The target was a protein-tyrosine-phosphatase from Megasphaera.

Target sequence: MIKVLFICHGNICRSPMAEFVFRKMVDEAGLSDSIEVASAATSDDEIWSGTGSPVYPPVERLLKEHGMDPKDKRAVRLTADDYDKYDYFVGMDDANLSDMKLTLNGDPQRKCSLLLDYTHHPRSVADPWYTRDFQKTWDDVDHGCRAFLEFLKKRHF

Starting minibinder: GSDLSKEEVREVFRNVNRFFNYKLAGIEPEEGEMPTEEELEELARKTPAGEEATRLFEEGKKADPSDIEAIKELKRRLKELFDRLQ

A model of the two together, with the target as the first chain:
């Protein structure tokens, strides 16, 4: 079982989007018994006394338009203990990468990466909380998740 | 009605934050995703923090959804109150 954890700041926009988009790609590839997907936050901004916020409404609606319903997803915090539970920690931008390595107490097994680094055009996935361009974020996440799945297939299958 | 428990007070705060997220999105929240008037009245009676949280909620209702910084400031102030709950 390959265990993938997508990471962003709040775990209500970019990383839940990646989680559900990627899970759907994994399911369509027939790899659901081989790849497990989740997502987590590098901050407590949307996690109040251990209870996380649901996915941000524009992201929820965009997911539903594509046949996915994230209604049970709540923001959860990345912890140091996660390092031994997951094989890949995939952030959205350089801040995510820095913050997740601090939370995980380093990255000696080289498990951390950025989503769009798996594409031919490495860059950050912009935070739609600030850009308000959820479709651009969707397109970047879709492109990155497709590239990441191809990487996993070549590496492990 | 009944007095809100400590956990129920916390849940009302989370519902106010959820409303702020809907406000930022310009989307009407679904039933059960907002605090009720009864919950807000009880919250305001419980503590000064609850009274201030109710005031923040009313500010959010009147806020322009396009004034992103104003709504984010309301969220920050609400989190500060929440973190100080006893």
């Amino acid at each position: 079982m390959i265990k993938v954890l997508f990471i962003c700041h709040g775990n209500i926009c970019r990383s839940p989007m990646a989680e559900f988009v990627f899970r759907k790609m994994v399911d369509e590839a027939g790899l659901s018994d081989s790849i497990e997907v989740a997502s987590a936050a590098t901050s407590d901004d949307e996690i109040w006394s251990g209870t996380g916020s649901p996915v941000y409404p524009p992201v929820e609606r965009l997911l539903k338009e594509h046949g996915m319903d994230p209604k049970d997803k709540r923001a959860v915090r990345l912890t140091a203990d996660d390092y031994d539970k997951y094989d890949y920690f995939v952030g959205m931008d350089d801040a995510n990468l820095s913050d997740m390595k601090l939370t995980l107490n380093g990255d000696p097994q080289r498990k951390c990466s950025l989503l769009l680094d798996y594409t031919h055009h490495p860059r950050s996935v912009a935070d739609p909380w600030y850009t308000r361009d959820f479709q651009k974020t969707w397109d970047d996440v879709d492109h990155g998740c497709r590239a990441f799945l191809e990487f996993l297939k070549k590496r492990h299958f | 009605g009944s007095d809100l428990s400590k956990e129920e007070v916390r849940e009302v705060f989370r519902n106010v934050n959820r409303f702020f997220n809907y406000k930022l999105a310009g989307i009407e929240p679904e039933e059960g995703e907002m605090p009720t008037e009864e919950e807000l009245e009880e919250l305001a009676r419980k503590t000064p923090a609850g009274e201030e949280a109710t005031r923040l909620f009313e500010e959010g209702k009147k806020a322009d959804p396009s004034d992103i910084e104003a709504i984010k400031e309301l969220k920050r102030r609400l989190k500060e109150l929440f973190d100080r709950l006893q």

All structures and binding outcomes described here were computed, and none was measured.

The first variant combined I68V and F82Y in binder helix 4 and was predicted to diminish binding relative to the starting design, which remained the baseline. V68 lost the isoleucine's contact with target R132, while Y82 lay against target W48 and S49 as the phenylalanine had. Binder R14 also lost its hydrogen bond to the target W48 backbone. The effects of the two changes could not be separated.

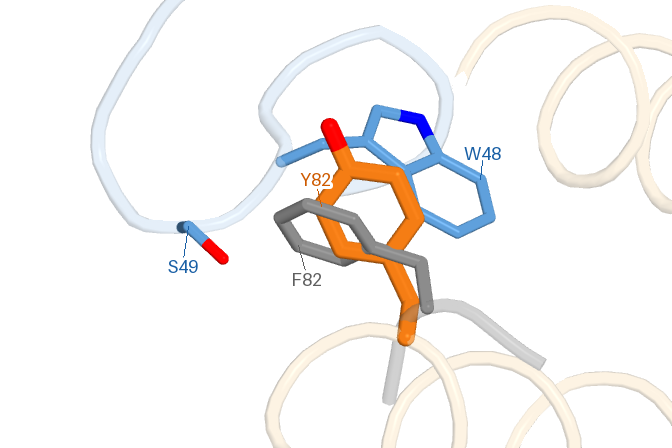
F82Y beside target W48 and S49, with the old side chain in gray, the new one in orange and target residues in blue. In every panel, a dashed line is a polar contact in that particular model; the text counts only contacts that most of the models share.

With L24V in helix 1 and L78F in helix 4, the modelled interaction got stronger. V24 kept the leucine's contact with target W129, added target Y56 and formed a backbone hydrogen bond to target R132. F78 only grazed target W48, where the leucine had packed, but binder R10 and F13 now met that ring. Binder R14 and N21 lost hydrogen bonds. Both changes entered the baseline, with neither earning separate credit.

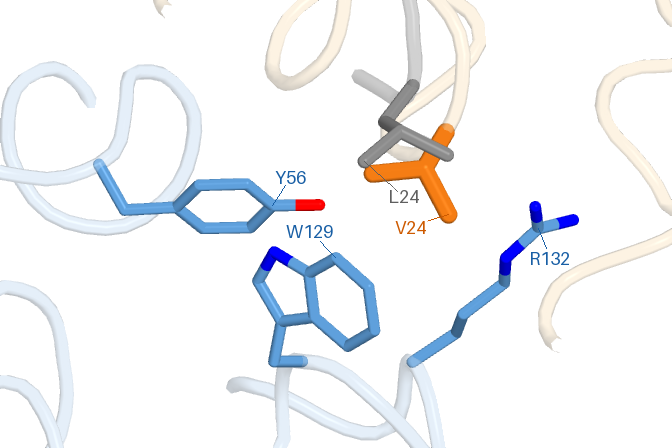
L24V with target Y56, W129 and R132.

K72E, a charge reversal in helix 4, was predicted to boost binding and was carried forward. The lysine had touched target W129 and Y130 but hydrogen-bonded only to Y130, whereas the glutamate bonded to both. A carboxylate can accept hydrogen bonds from an indole NH and a phenolic hydroxyl, which probably explained the gain. Binder R14 and N21 also recovered their bonds to target W48 and E46, although binder R10 let go of target W48 and T51.

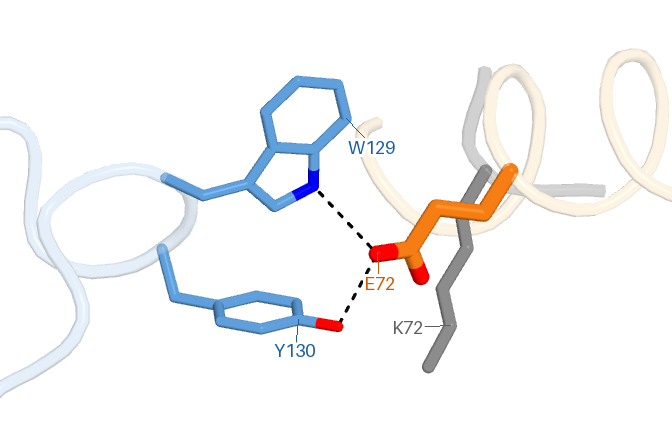
K72E with target W129 and Y130.

The next variant joined R14I, R18L and V24A in helix 1 with F82Y in helix 4, and it was predicted to improve binding. I14 gave up the arginine's hydrogen bonds but stayed against target W48 and T51. Binder position 18 moved its contact from target P54 to P57, A24 preserved the valine's contacts, and Y82 added a hydrogen bond to target S49. Binder R10 also returned to target W48 and T51. Nonpolar side chains plausibly suited the tryptophan and proline surfaces, though no change was isolated. All four went into the baseline.

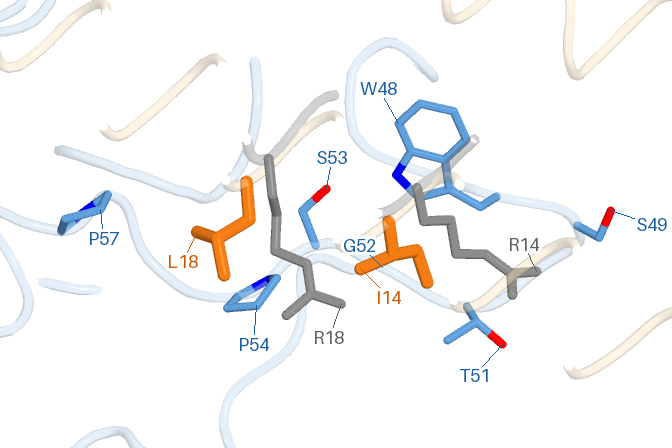
R14I and R18L along the target stretch that includes W48, T51, P54 and P57.

I68K in helix 4 made the modelled interaction much weaker and was dropped. The isoleucine had rested on target W129, while the lysine placed a positive charge near target R132. Repulsion, together with the loss of nonpolar packing, was the likely cause.

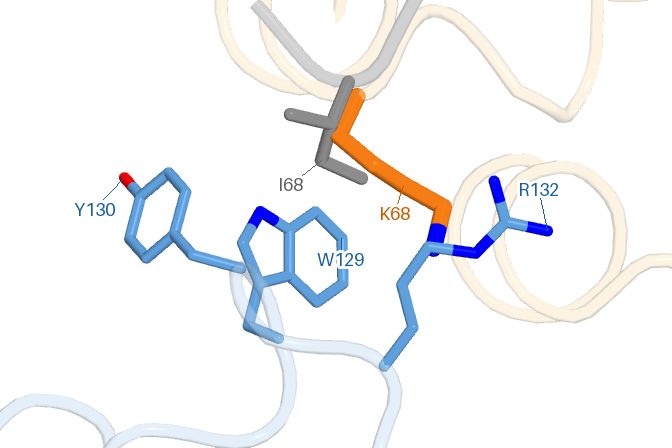
I68K near target W129, Y130 and R132.

At the same position, I68V was predicted to impair binding severely, so I68 stayed. The valine touched target R132 in place of W129, and binder R10 and L18 lost their hold on target T51 and P57, respectively. Since no charge was introduced, the result suggested that the isoleucine's extra reach mattered in itself.

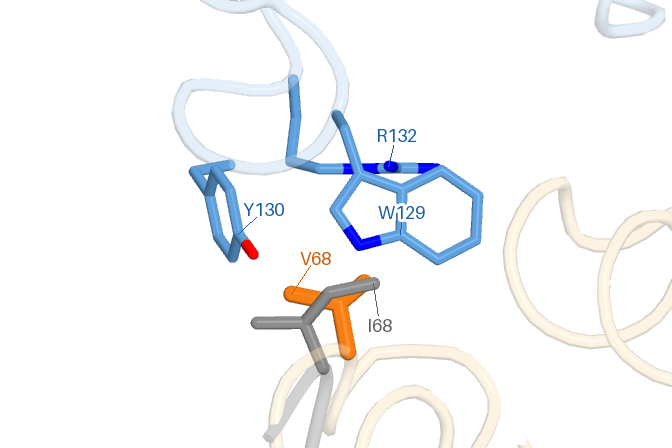
I68V near target W129, Y130 and R132.

Pairing S66D in a binder loop with K79F in helix 4 was predicted to diminish binding sharply, and neither was kept. The variant could not be placed reliably on the target, leaving only the old contacts as clues. K79 had hydrogen-bonded to the backbone of target D44 and I47, which a phenylalanine side chain cannot do, while S66 had merely brushed target R132. That made K79F the likelier cause without clearing S66D.

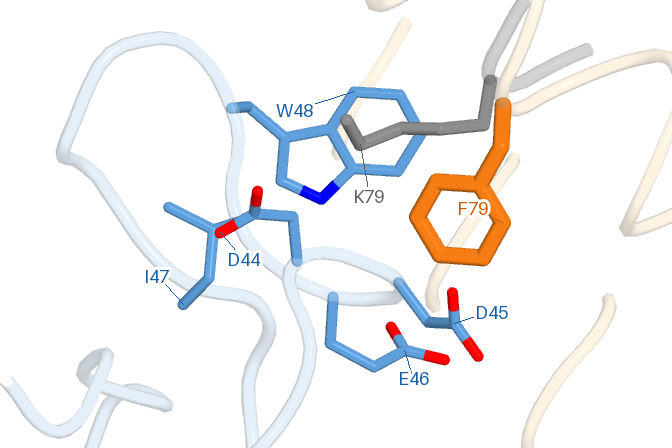
K79F, with the variant laid onto the earlier design's pose, beside target D44 through W48.

The modelled interaction got far weaker with N17F in helix 1, and the baseline stood. The asparagine had hydrogen-bonded to target E46 and S53 while touching W48. The phenylalanine lay against E46 and W48 without those bonds, and binder R10 lost its contacts with target W48 and T51. This site appeared to need a small polar group more than added hydrophobic bulk.

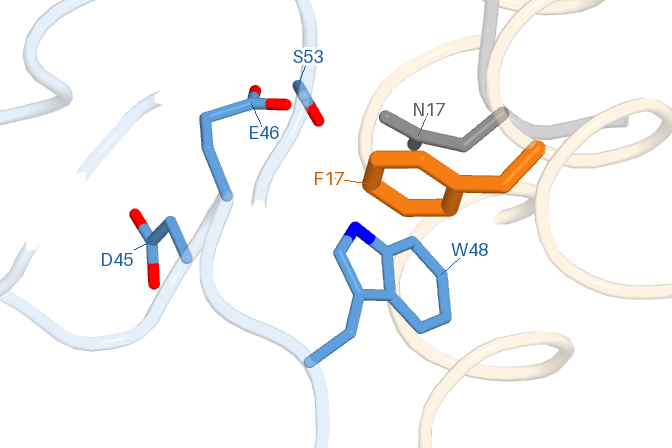
N17F among target D45, E46, W48 and S53.

R10M, also in helix 1, was predicted to impair binding and was set aside. Methionine preserved the packing against target W48 and T51 but lacked the arginine's hydrogen bond to T51. Farther away, binder E28 and E33 lost their links to target R61. A long, flexible side chain seemed to replace only part of what arginine supplied.

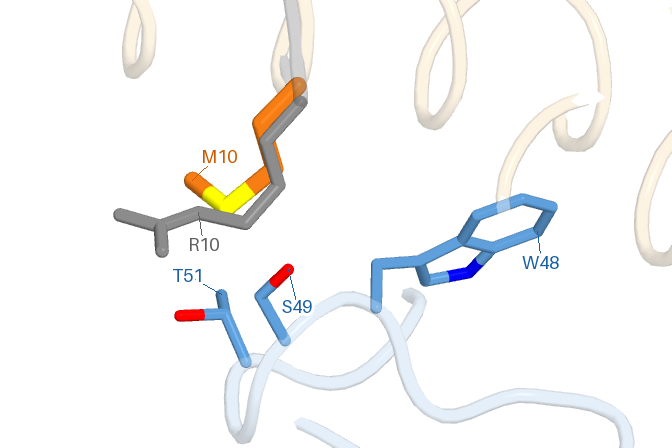
R10M beside target W48, S49 and T51.

When E33Q in a binder loop was combined with E72K in helix 4, the modelled interaction got weaker, so both glutamates stayed. Q33 lost the salt bridge to target R61, though it also removed a negative charge close to target E60. K72 held on to target Y130 but no longer engaged W129. The earlier gain from K72E alone suggested that reversing it accounted for at least part of the loss.

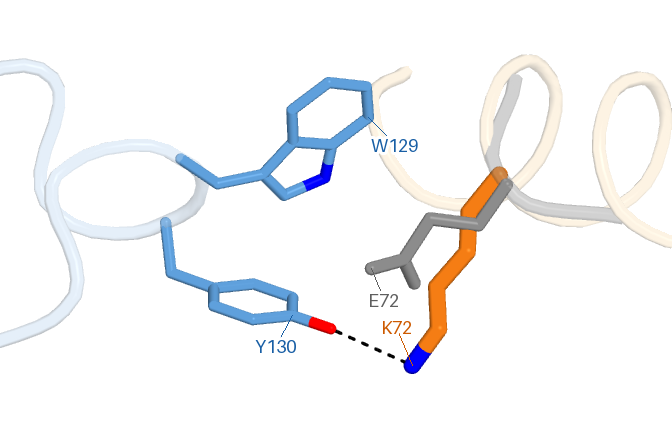
E72K with target W129 and Y130.

F13N in helix 1 was predicted to diminish binding greatly and was not retained. The asparagine still touched target W48 and even added a hydrogen bond to target S49. However, binder R10 and I14 came off W48, while binder K75 and F78 moved onto it. The phenylalanine may have organized the helix 1 packing around the tryptophan in a way that a new polar bond could not replace.

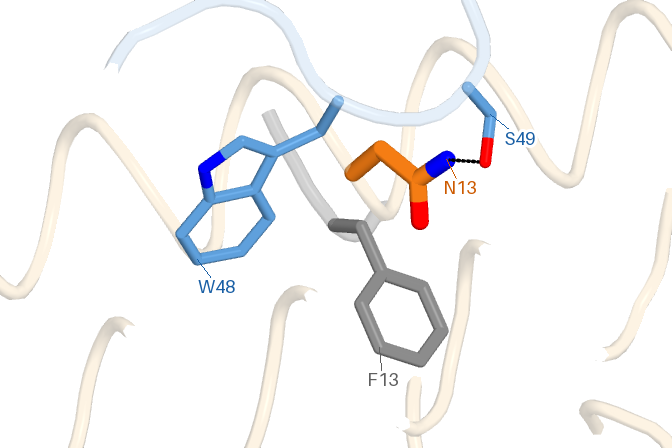
F13N beside target W48 and S49.

A variant carrying F13H in helix 1 and I27E, P29A and E30F in the following loop made the modelled interaction much weaker. H13 scarcely reached target W48. E27 gained a salt bridge to target R61 but gave up the isoleucine's packing across P57, P58 and R61, and binder positions 29 and 30 lost their marginal contact with R61. Lost nonpolar packing at binder positions 13 and 27 was a plausible cause, but the changes were not tested separately. None was kept.

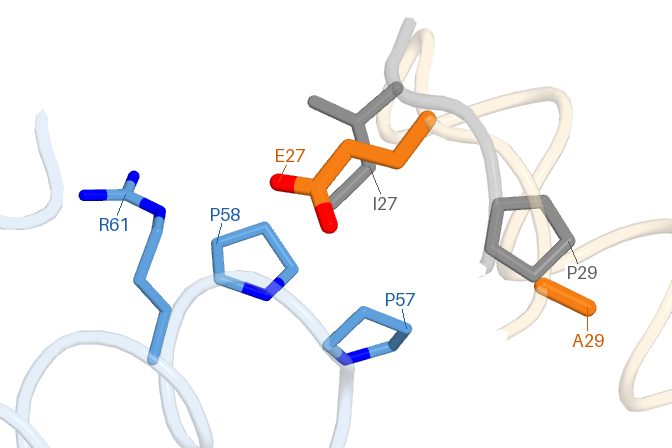
I27E and P29A near target P57, P58 and R61.

P29K, in the same loop, left predicted binding about the same, and the baseline did not change. Like the proline, the lysine only skimmed target R61. The salt bridge from binder E33 to R61 disappeared at no evident cost, suggesting that it contributed little.

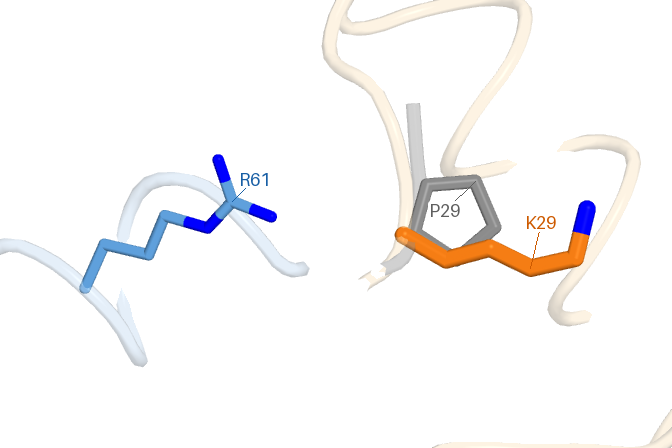
P29K beside target R61.

Together, F78Y and K79Y in helix 4 were predicted to impair binding heavily and were discarded. No dependable bound arrangement emerged. F78 had made only slight contact with target W48, whereas K79 had lain against it and bonded to the backbone of target D44 and I47. As before, an aromatic residue at binder position 79 accompanied a large loss, although a second change again prevented a firm assignment.

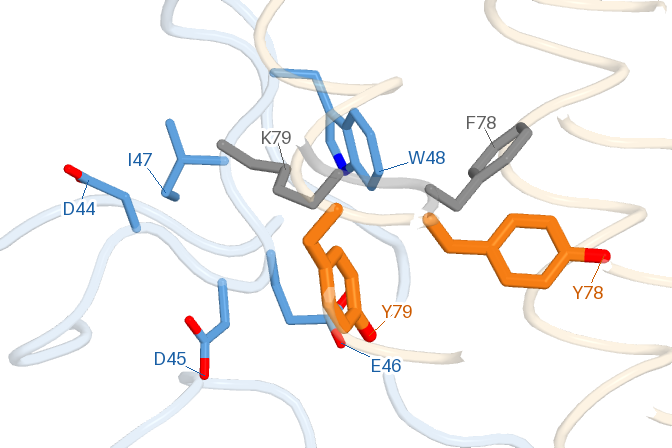
K79Y and F78Y, with the variant laid onto the earlier design's pose, beside target D44 through W48.

Combining N17F with Y22F in helix 1 left the modelled interaction far weaker, and the baseline was retained. F22 met target P57 as the tyrosine had. F17 again lacked the hydrogen bonds to target E46 and S53, and binder R10 again disengaged. Because N17F alone had produced a large loss, the result said little about Y22F.

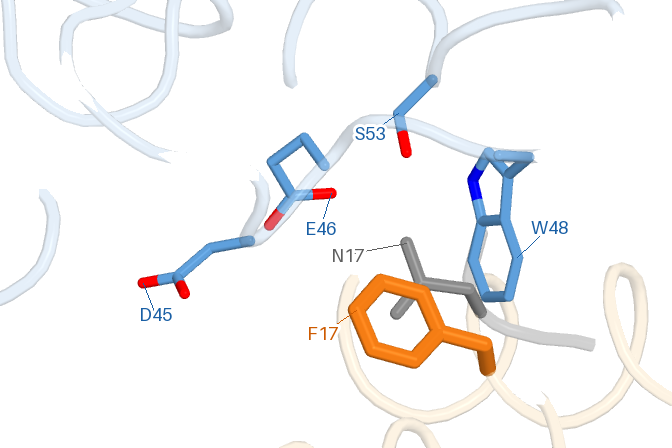
N17F with target D45, E46, W48 and S53.

R10Y in helix 1 was predicted to diminish binding drastically and was rejected. The arginine had packed against target W48 and T51 and hydrogen-bonded to T51, but the variant's placement was too uncertain to assign new contacts. Given the milder loss with methionine, a rigid ring probably fitted here less well than a flexible chain.

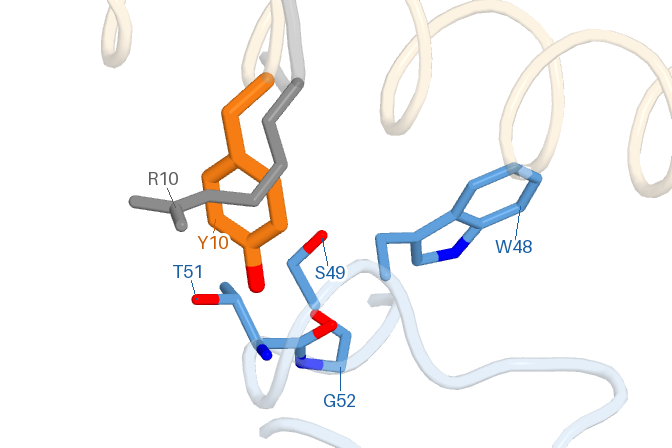
R10Y, with the variant laid onto the earlier design's pose, near target W48, S49, T51 and G52.

The best design overall was the fourth variant, which differed from the start by R14I, R18L, L24A, K72E, L78F and F82Y. Its modelled interaction was far stronger than that of the starting design, and its interface was predicted with confidence.

Final minibinder: GSDLSKEEVREVFINVNLFFNYKAAGIEPEEGEMPTEEELEELARKTPAGEEATRLFEEGKKADPSDIEAIEELKRRFKELYDRLQ

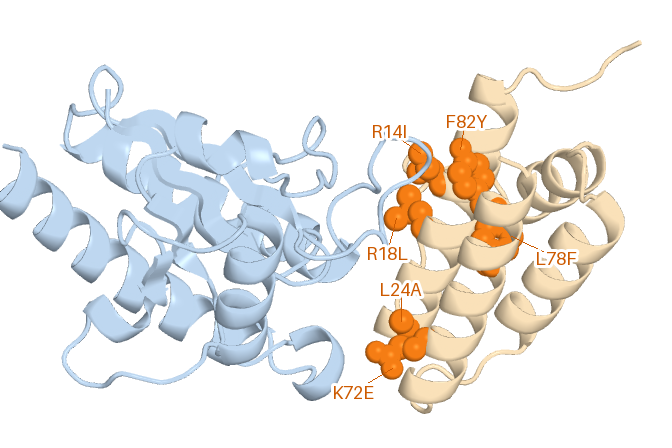
The whole final complex, with the target in pale blue, the binder in pale orange and side chains that differ from the start as orange spheres.

The predictions favored a binder that surrounded target W48 with nonpolar surface and supplied hydrogen bonds to the loop around it. On the binder, that meant an aromatic F13, a small polar N17 for target E46 and S53, and a long, flexible R10 for target T51. Binder I14, Y82 and the backbone-binding K79 completed this patch, though none was tested alone. At target W129 and Y130, the favored binder residues were a hydrogen-bond acceptor, E72, and a nonpolar side chain with enough reach, I68. Binder L18, Y22, A25 and I27 covered target Y56, P57 and P58, with less evidence for their individual roles.

The predictions argued against aromatic rings at binder positions 10 and 17, and probably 79, as well as a small polar residue at 13, valine or lysine at 68, and lysine at 72. Variants that gained a hydrogen bond or salt bridge while losing the packing of F13 or I27 were predicted to bind much more weakly.